Mutations in a minibinder against a bacterial DUF1064 domain-containing protein

Target, DUF1064 domain-containing protein: MSQRVYEDVGRGRYDINGKEMFFRSKWEANYALYLDFLVKQKQIKKWAYEEDTFIFDKIKFGTRSYKPDFKVYNEDKNFEYHEVKGHMTARSKTQIKRMAKYYPDIKLIIIDEDIYEDIKKKLGKMLKFY

Starting binder: MSLAEKVEEFMKDMSPEARRKIKEVVKELRKAGIKSIEEIERFIRNKLQSSLIARLLIVVLKMQ

Structure prediction before any mutation:
Amino acid sequence: MSQRVYEDVGRGRYDINGKEMFFRSKWEANYALYLDFLVKQKQIKKWAYEEDTFIFDKIKFGTRSYKPDFKVYNEDKNFEYHEVKGHMTARSKTQIKRMAKYYPDIKLIIIDEDIYEDIKKKLGKMLKFY
Amino acid sequence: MSLAEKVEEFMKDMSPEARRKIKEVVKELRKAGIKSIEEIERFIRNKLQSSLIARLLIVVLKMQ
């Protein structure tokens, strides 16, 4: 059975340091553990899951909105979005291109497999990644 | 272990892109004459705040 079929298997409820939260994948849940650790290490101020939706109202076809996985708040009310993608699809590439075109001042950072695995190698055991 | 040795250990099992990024960071640190963990953290926060790999480096170095 391929990994793409099992991506939905990781969808569900996870414990994030004593708080039960719903995530659409295991990778998202593990990334939340990492972000929460960054808060504790004072590297970021706070984070939120699926807090904002961006609308692309100048397009007529295809996906007209996009909801980034995470909003990450830095000091002085600065923020950025992180999208956790274990697999870059044509749709994901389109959404990234649309964000760059229609919201050029919005910082969107893609957490691909290489970055995710680098984080997991250094912190996954300590943070008890699922 | 020296700071330089800690950075080498940090990057040895990481992705090629991460190693390339860390080598760029090291070059900038050498150019600026920075040698302490506190100075490295301040430099990265000020110049490389959105760098995911540089942020991971800071966190790992501070745990040691």

All structures and effects on binding described here are computed predictions, not laboratory measurements.

1. The predicted effect of V59F+V60W on affinity is strongly detrimental. Both mutations enlarge side chains on binder helix 4. F59 adds target L38 and Q41 to valine's contacts with F37 and Q43, while W60 stays against target K122. Binder R45, L52 and R55 lose contacts, suggesting that the added bulk displaces neighbours. The starting design remains the running best.

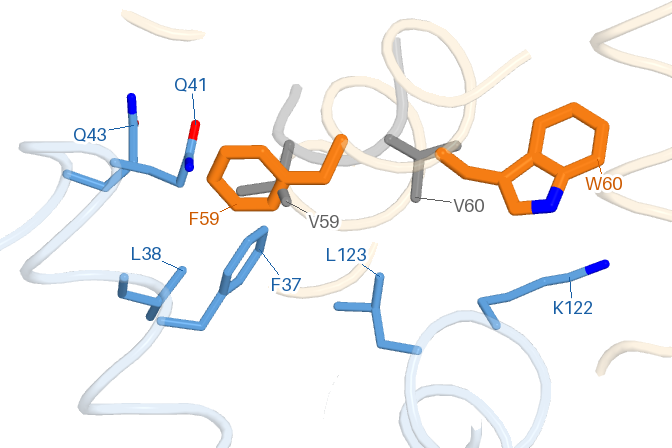
V59F+V60W, with old side chains gray, new ones orange, and target residues including F37, Q43 and K122 blue. Here and below, any dashes link polar atoms that lie close in one sampled model; the text follows the consensus of the predictions, so the two can differ.

2. With L56I+V60M, predicted binding comes out far weaker than for the running best. Binder L56 originally lies against target I119, K122 and L123, and binder V60 against K122. The mutant cannot be placed reliably, so its contacts offer no explanation.

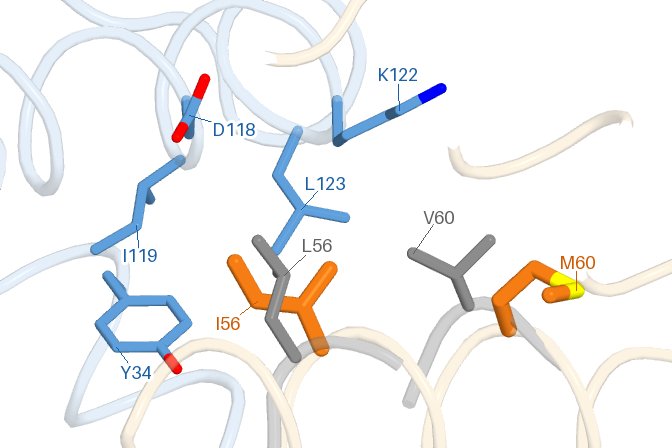
L56I+V60M near target I119, K122 and L123.

3. For M14L+M63L, predicted affinity rises. Binder loop residue L14 keeps methionine's contacts with target D118 and K122, while L63 on helix 4 retains target F37 and M126 but loses L123. Binder L56 gains target D118, and binder D13 loses its salt bridge to K122. Leucine's lower flexibility may help at either site. Both mutations are carried forward in the new running best.

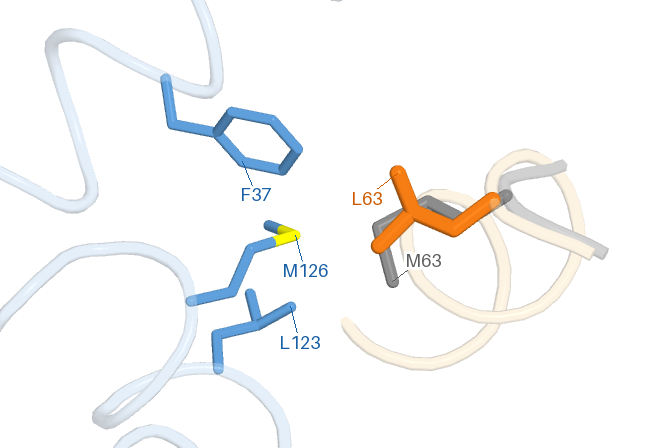
M63L beside target F37, L123 and M126.

4. After L52V+R55A, the modelled interface is plausibly less stable. On binder helix 4, V52 keeps target I111 and I115 but no longer reaches I109, and A55 gives up target L38, only grazing Y34. The shorter side chains probably cover this hydrophobic surface less well.

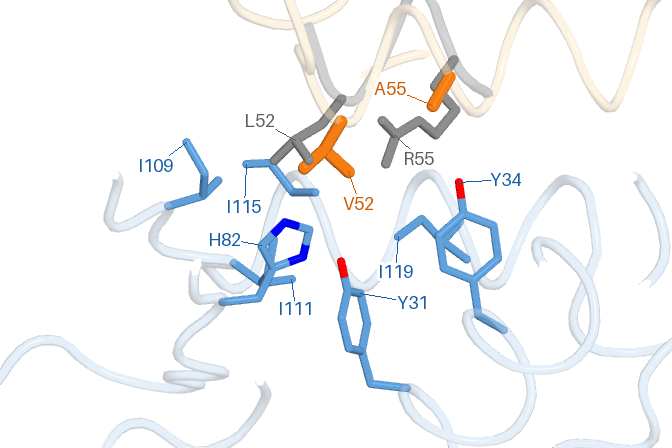
L52V+R55A with target Y34, I109, I111 and I115.

5. The expected effect of L14D+K62R on affinity is severely detrimental. Binder L14 rests on target D118 and K122, whereas binder K62 only brushes target Q41 and Q43. No dependable arrangement emerges for the mutant, although repulsion between the new aspartate and D118 is a possible cause.

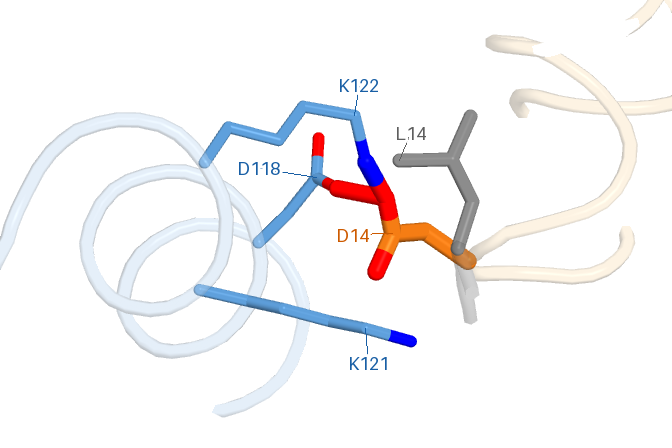
L14D near target D118, K121 and K122.

6. With F10E+L56F, computed binding is weaker than for the running best. On binder helix 1, E10 trades packing against target K122 for a salt bridge. F56 meets the same target residues as leucine (Y34, D118, I119, K122 and L123), but binder L52 loses target I109 and binder V59 loses target Q43. The new charge pairing apparently cannot offset the altered packing.

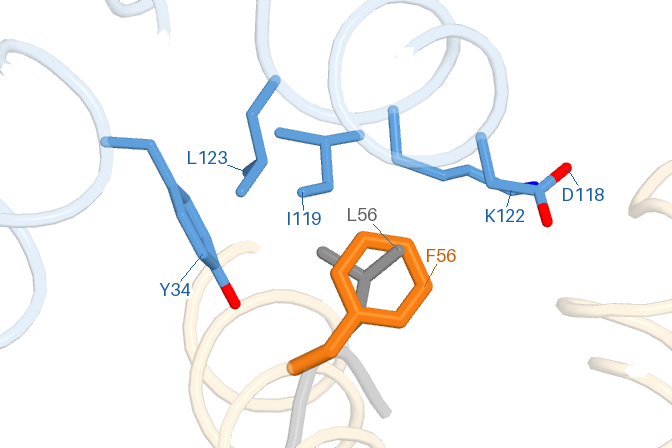
L56F among target Y34, D118, I119, K122 and L123.

7. For R55Y+L63R, predicted affinity falls sharply. Beforehand, binder R55 lies against target L38, and binder L63 against target F37 and M126. The mutant's placement is uncertain, but a charge at position 63 would plausibly suit those nonpolar partners poorly.

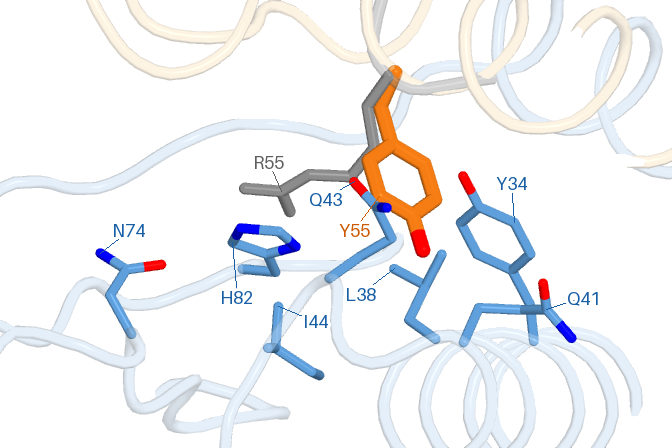
R55Y, overlaid on the earlier design's pose, near target Y34, L38 and Q43.

8. The modelled interface after S15G+R55P is plausibly less stable. In the binder loop, G15 keeps the backbone hydrogen bond to target D118 but loses serine's side-chain bond to it and the contact with target D114. P55 still meets target L38, though proline may distort helix 4.

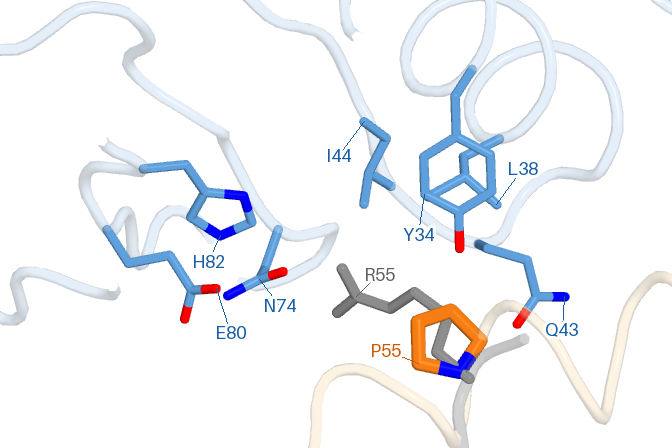
R55P with target Y34, L38 and Q43.

9. S50A+K62H has a detrimental predicted effect on affinity. Alanine removes the hydrogen bond from binder loop residue S50 to target K107, while H62, like lysine, only skims target Q41 and Q43. The lost bond is the visible difference, but it need not be the cause.

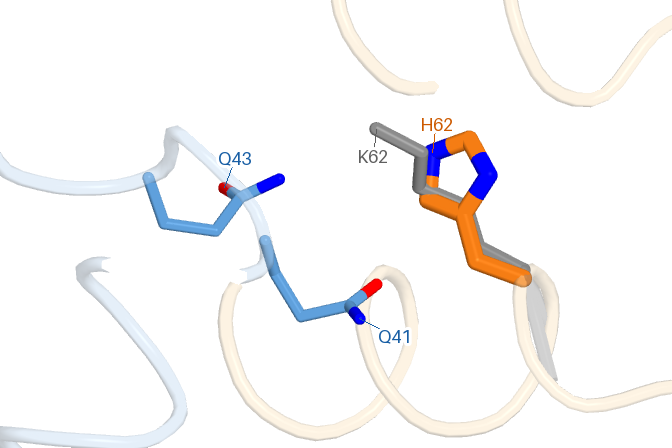
K62H beside target Q41 and Q43.

10. With F10L+L56I, predicted binding comes out much weaker. Binder L10 keeps its backbone hydrogen bond to target K122 but loses the packing there. Binder I56 retains only target I119 and K122, losing Y34, D118 and L123. Hydrophobicity alone seems insufficient, and side-chain shape probably matters too.

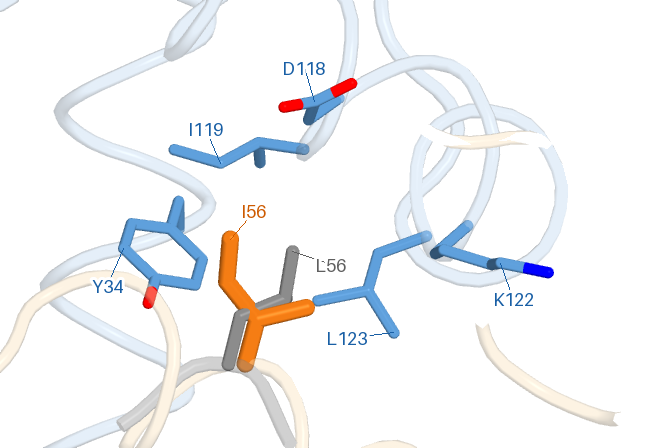
L56I among target Y34, D118, I119, K122 and L123.

11. For R55Q+L63F, computed affinity falls relative to the running best. Binder Q55 preserves the contact with target L38 but carries no charge, and F63 holds target F37 while losing M126. The rigid ring may fit this patch less well than leucine.

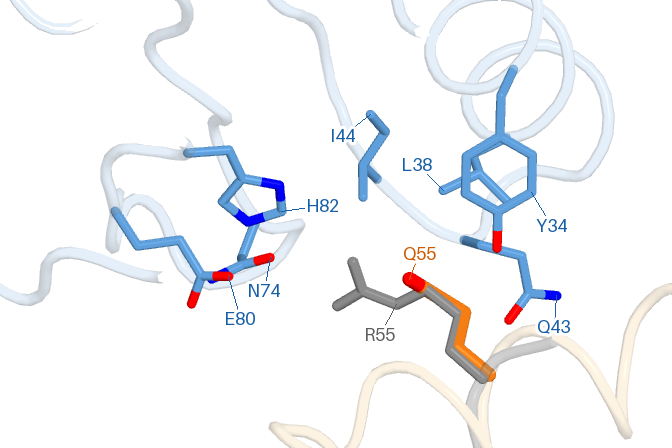
R55Q near target Y34, L38 and Q43.

12. After S15K+R55S, the interface is predicted to be far less stable. Binder K15 keeps target D114 and the backbone bond to D118, replacing serine's side-chain bond with packing. Binder S55 loses target L38 and scarcely reaches Y34, which binder L56 also leaves. Thinner packing along helix 4 is a plausible cause.

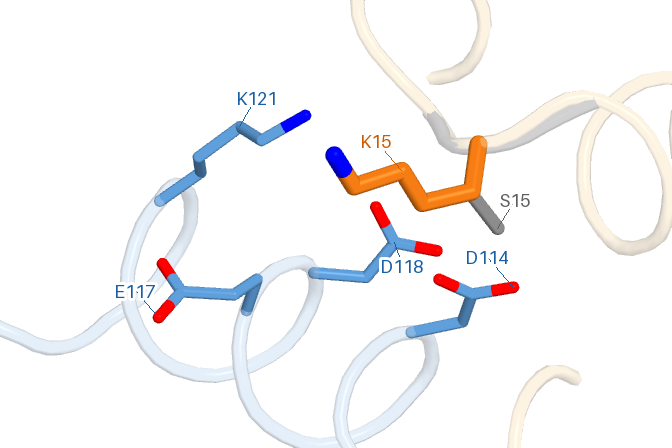
S15K with target D114, E117, D118 and K121.

13. The computed effect of F10R+R55K on affinity is strongly detrimental. Binder R10 retains only the backbone bond to target K122 and brings a like charge near it. Although K55 adds target Q43 and I44 to L38, binder L56 loses target Y34 and K122. Poorer packing around K122 may outweigh the gains.

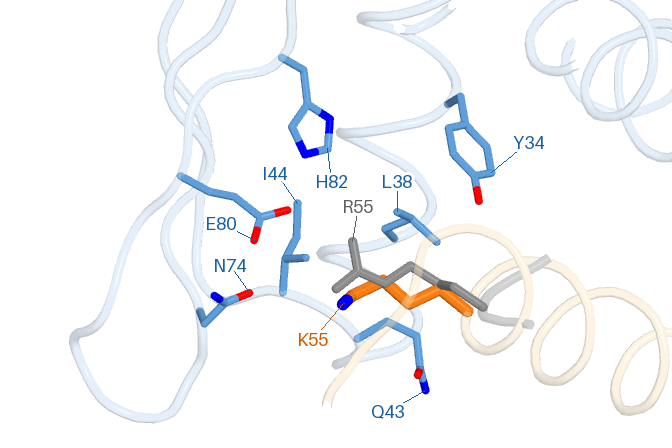
R55K beside target L38, Q43 and I44.

14. With A18L+L63H, modelled binding comes out weaker. On binder helix 2, L18 settles against target D118, which alanine hardly reaches. H63 keeps target F37 and hydrogen bonds to Q41 but loses M126. A nonpolar group beside an acid and a polar ring on a hydrophobic patch could each be costly.

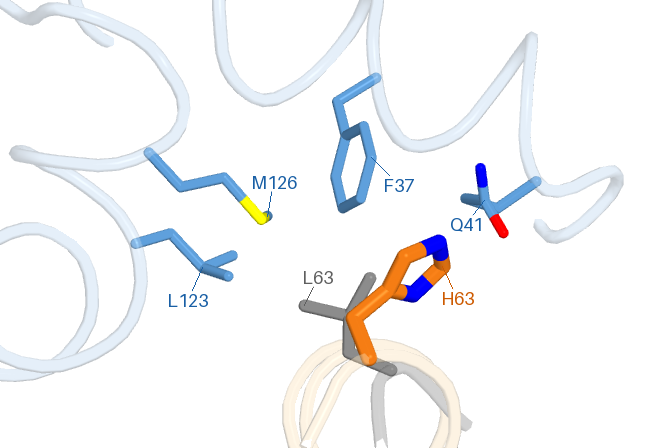
L63H with target F37, Q41, L123 and M126.

15. For Q49E+I58V, predicted affinity stays about level, and the running best is retained. Binder loop position 49 loses a marginal contact with target D76, and helix 4 position 58 still only grazes target Q43. The bond from binder S50 to target K107 also disappears, suggesting that it is dispensable.

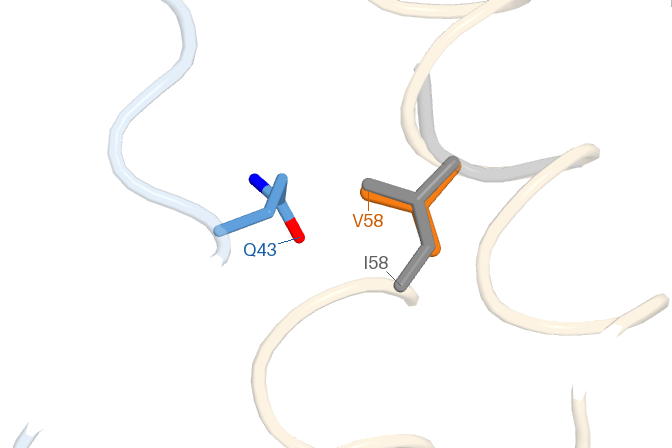
I58V near target Q43.

16. The interface after E41F+V59K is expected to be much less stable. The mutations remove the helix 3 carboxylate that hydrogen bonds to target Q43 and put a charge where binder V59 meets target F37, Q43 and L123. Either could be harmful, but no trustworthy pose is available to interpret.

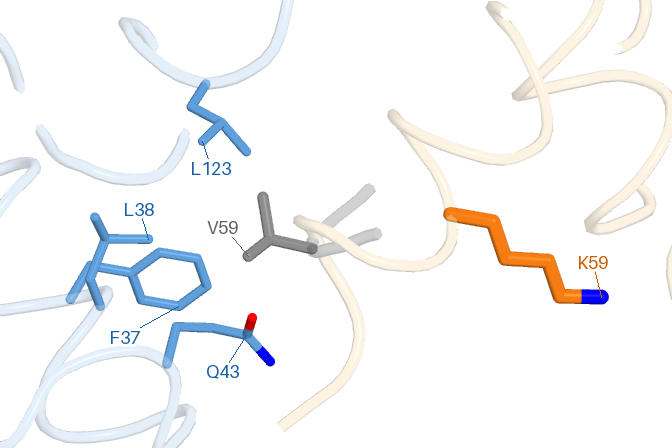
V59K, overlaid on the earlier design's pose, near target F37, L38, Q43 and L123.

17. The predicted effect of F10Q+S15K on affinity is detrimental. Binder Q10 keeps the backbone bond to target K122 without phenylalanine's packing. Binder K15 again lies against target D114 and D118, lacking serine's side-chain bond. The missing ring may be the cost, consistent with the other F10 mutants.

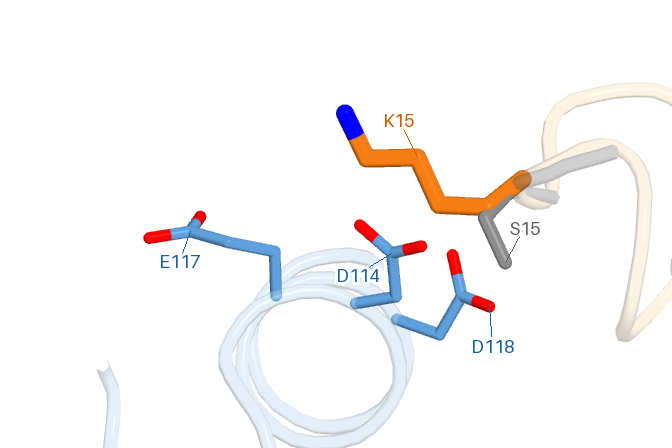
S15K beside target D114, E117 and D118.

18. With S15K+A18S, predicted binding comes out stronger than for the running best. Binder K15 lies across target D114, E117 and D118 and keeps its backbone bond, while S18 turns alanine's faint contact into a hydrogen bond to D118. Binder D13 also gains packing against target K121. S18 plausibly replaces the hydroxyl lost at position 15 while lysine complements the acidic patch. Both mutations are kept.

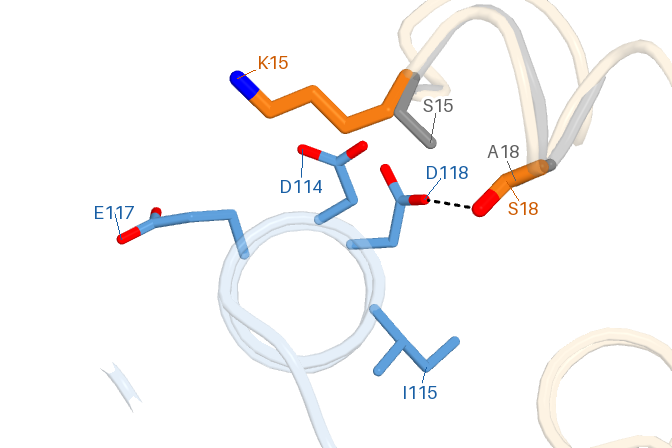
S15K+A18S with target D114, I115, E117 and D118.

The best design overall carries M14L+S15K+A18S+M63L. It has a confidently modelled interface and is predicted to bind far better than the starting design.

Final binder: MSLAEKVEEFMKDLKPESRRKIKEVVKELRKAGIKSIEEIERFIRNKLQSSLIARLLIVVLKLQ

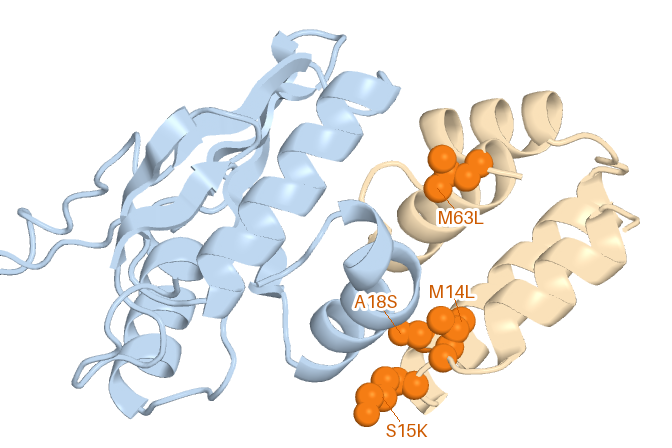
The final complex, with the target pale blue, the binder pale orange and side chains that differ from the start as orange spheres.

The predictions favor moderately sized aliphatic side chains along binder helix 4: L52 against target I109, I111 and I115; L56 against target Y34, I119 and L123; V59 against target F37 and Q43; V60 against target K122; and L63 against target F37 and M126. They also favor keeping binder R55, which in the final model meets target L38 and the backbone of Q43, and binder F10, whose packing against target K122 none of its replacements reproduces.

At the target's acidic patch of D114, E117 and D118, the favored combination is binder L14, a positive K15 and a small hydrogen-bonding S18. Lysine at position 15 does not rescue mutants that also replace F10 or R55. Binder D13, E41 and R45 add hydrogen bonds to target K121, Q43 and K42, respectively.

The predictions disfavor aromatic bulk at the helix 4 contacts, isoleucine at binder position 56, shortened side chains at 52 and 55, charged or polar groups at 59 and 63, and an acid at 14. Because every mutant changes two positions, these preferences are inferred from pairs and are not established for any single mutation.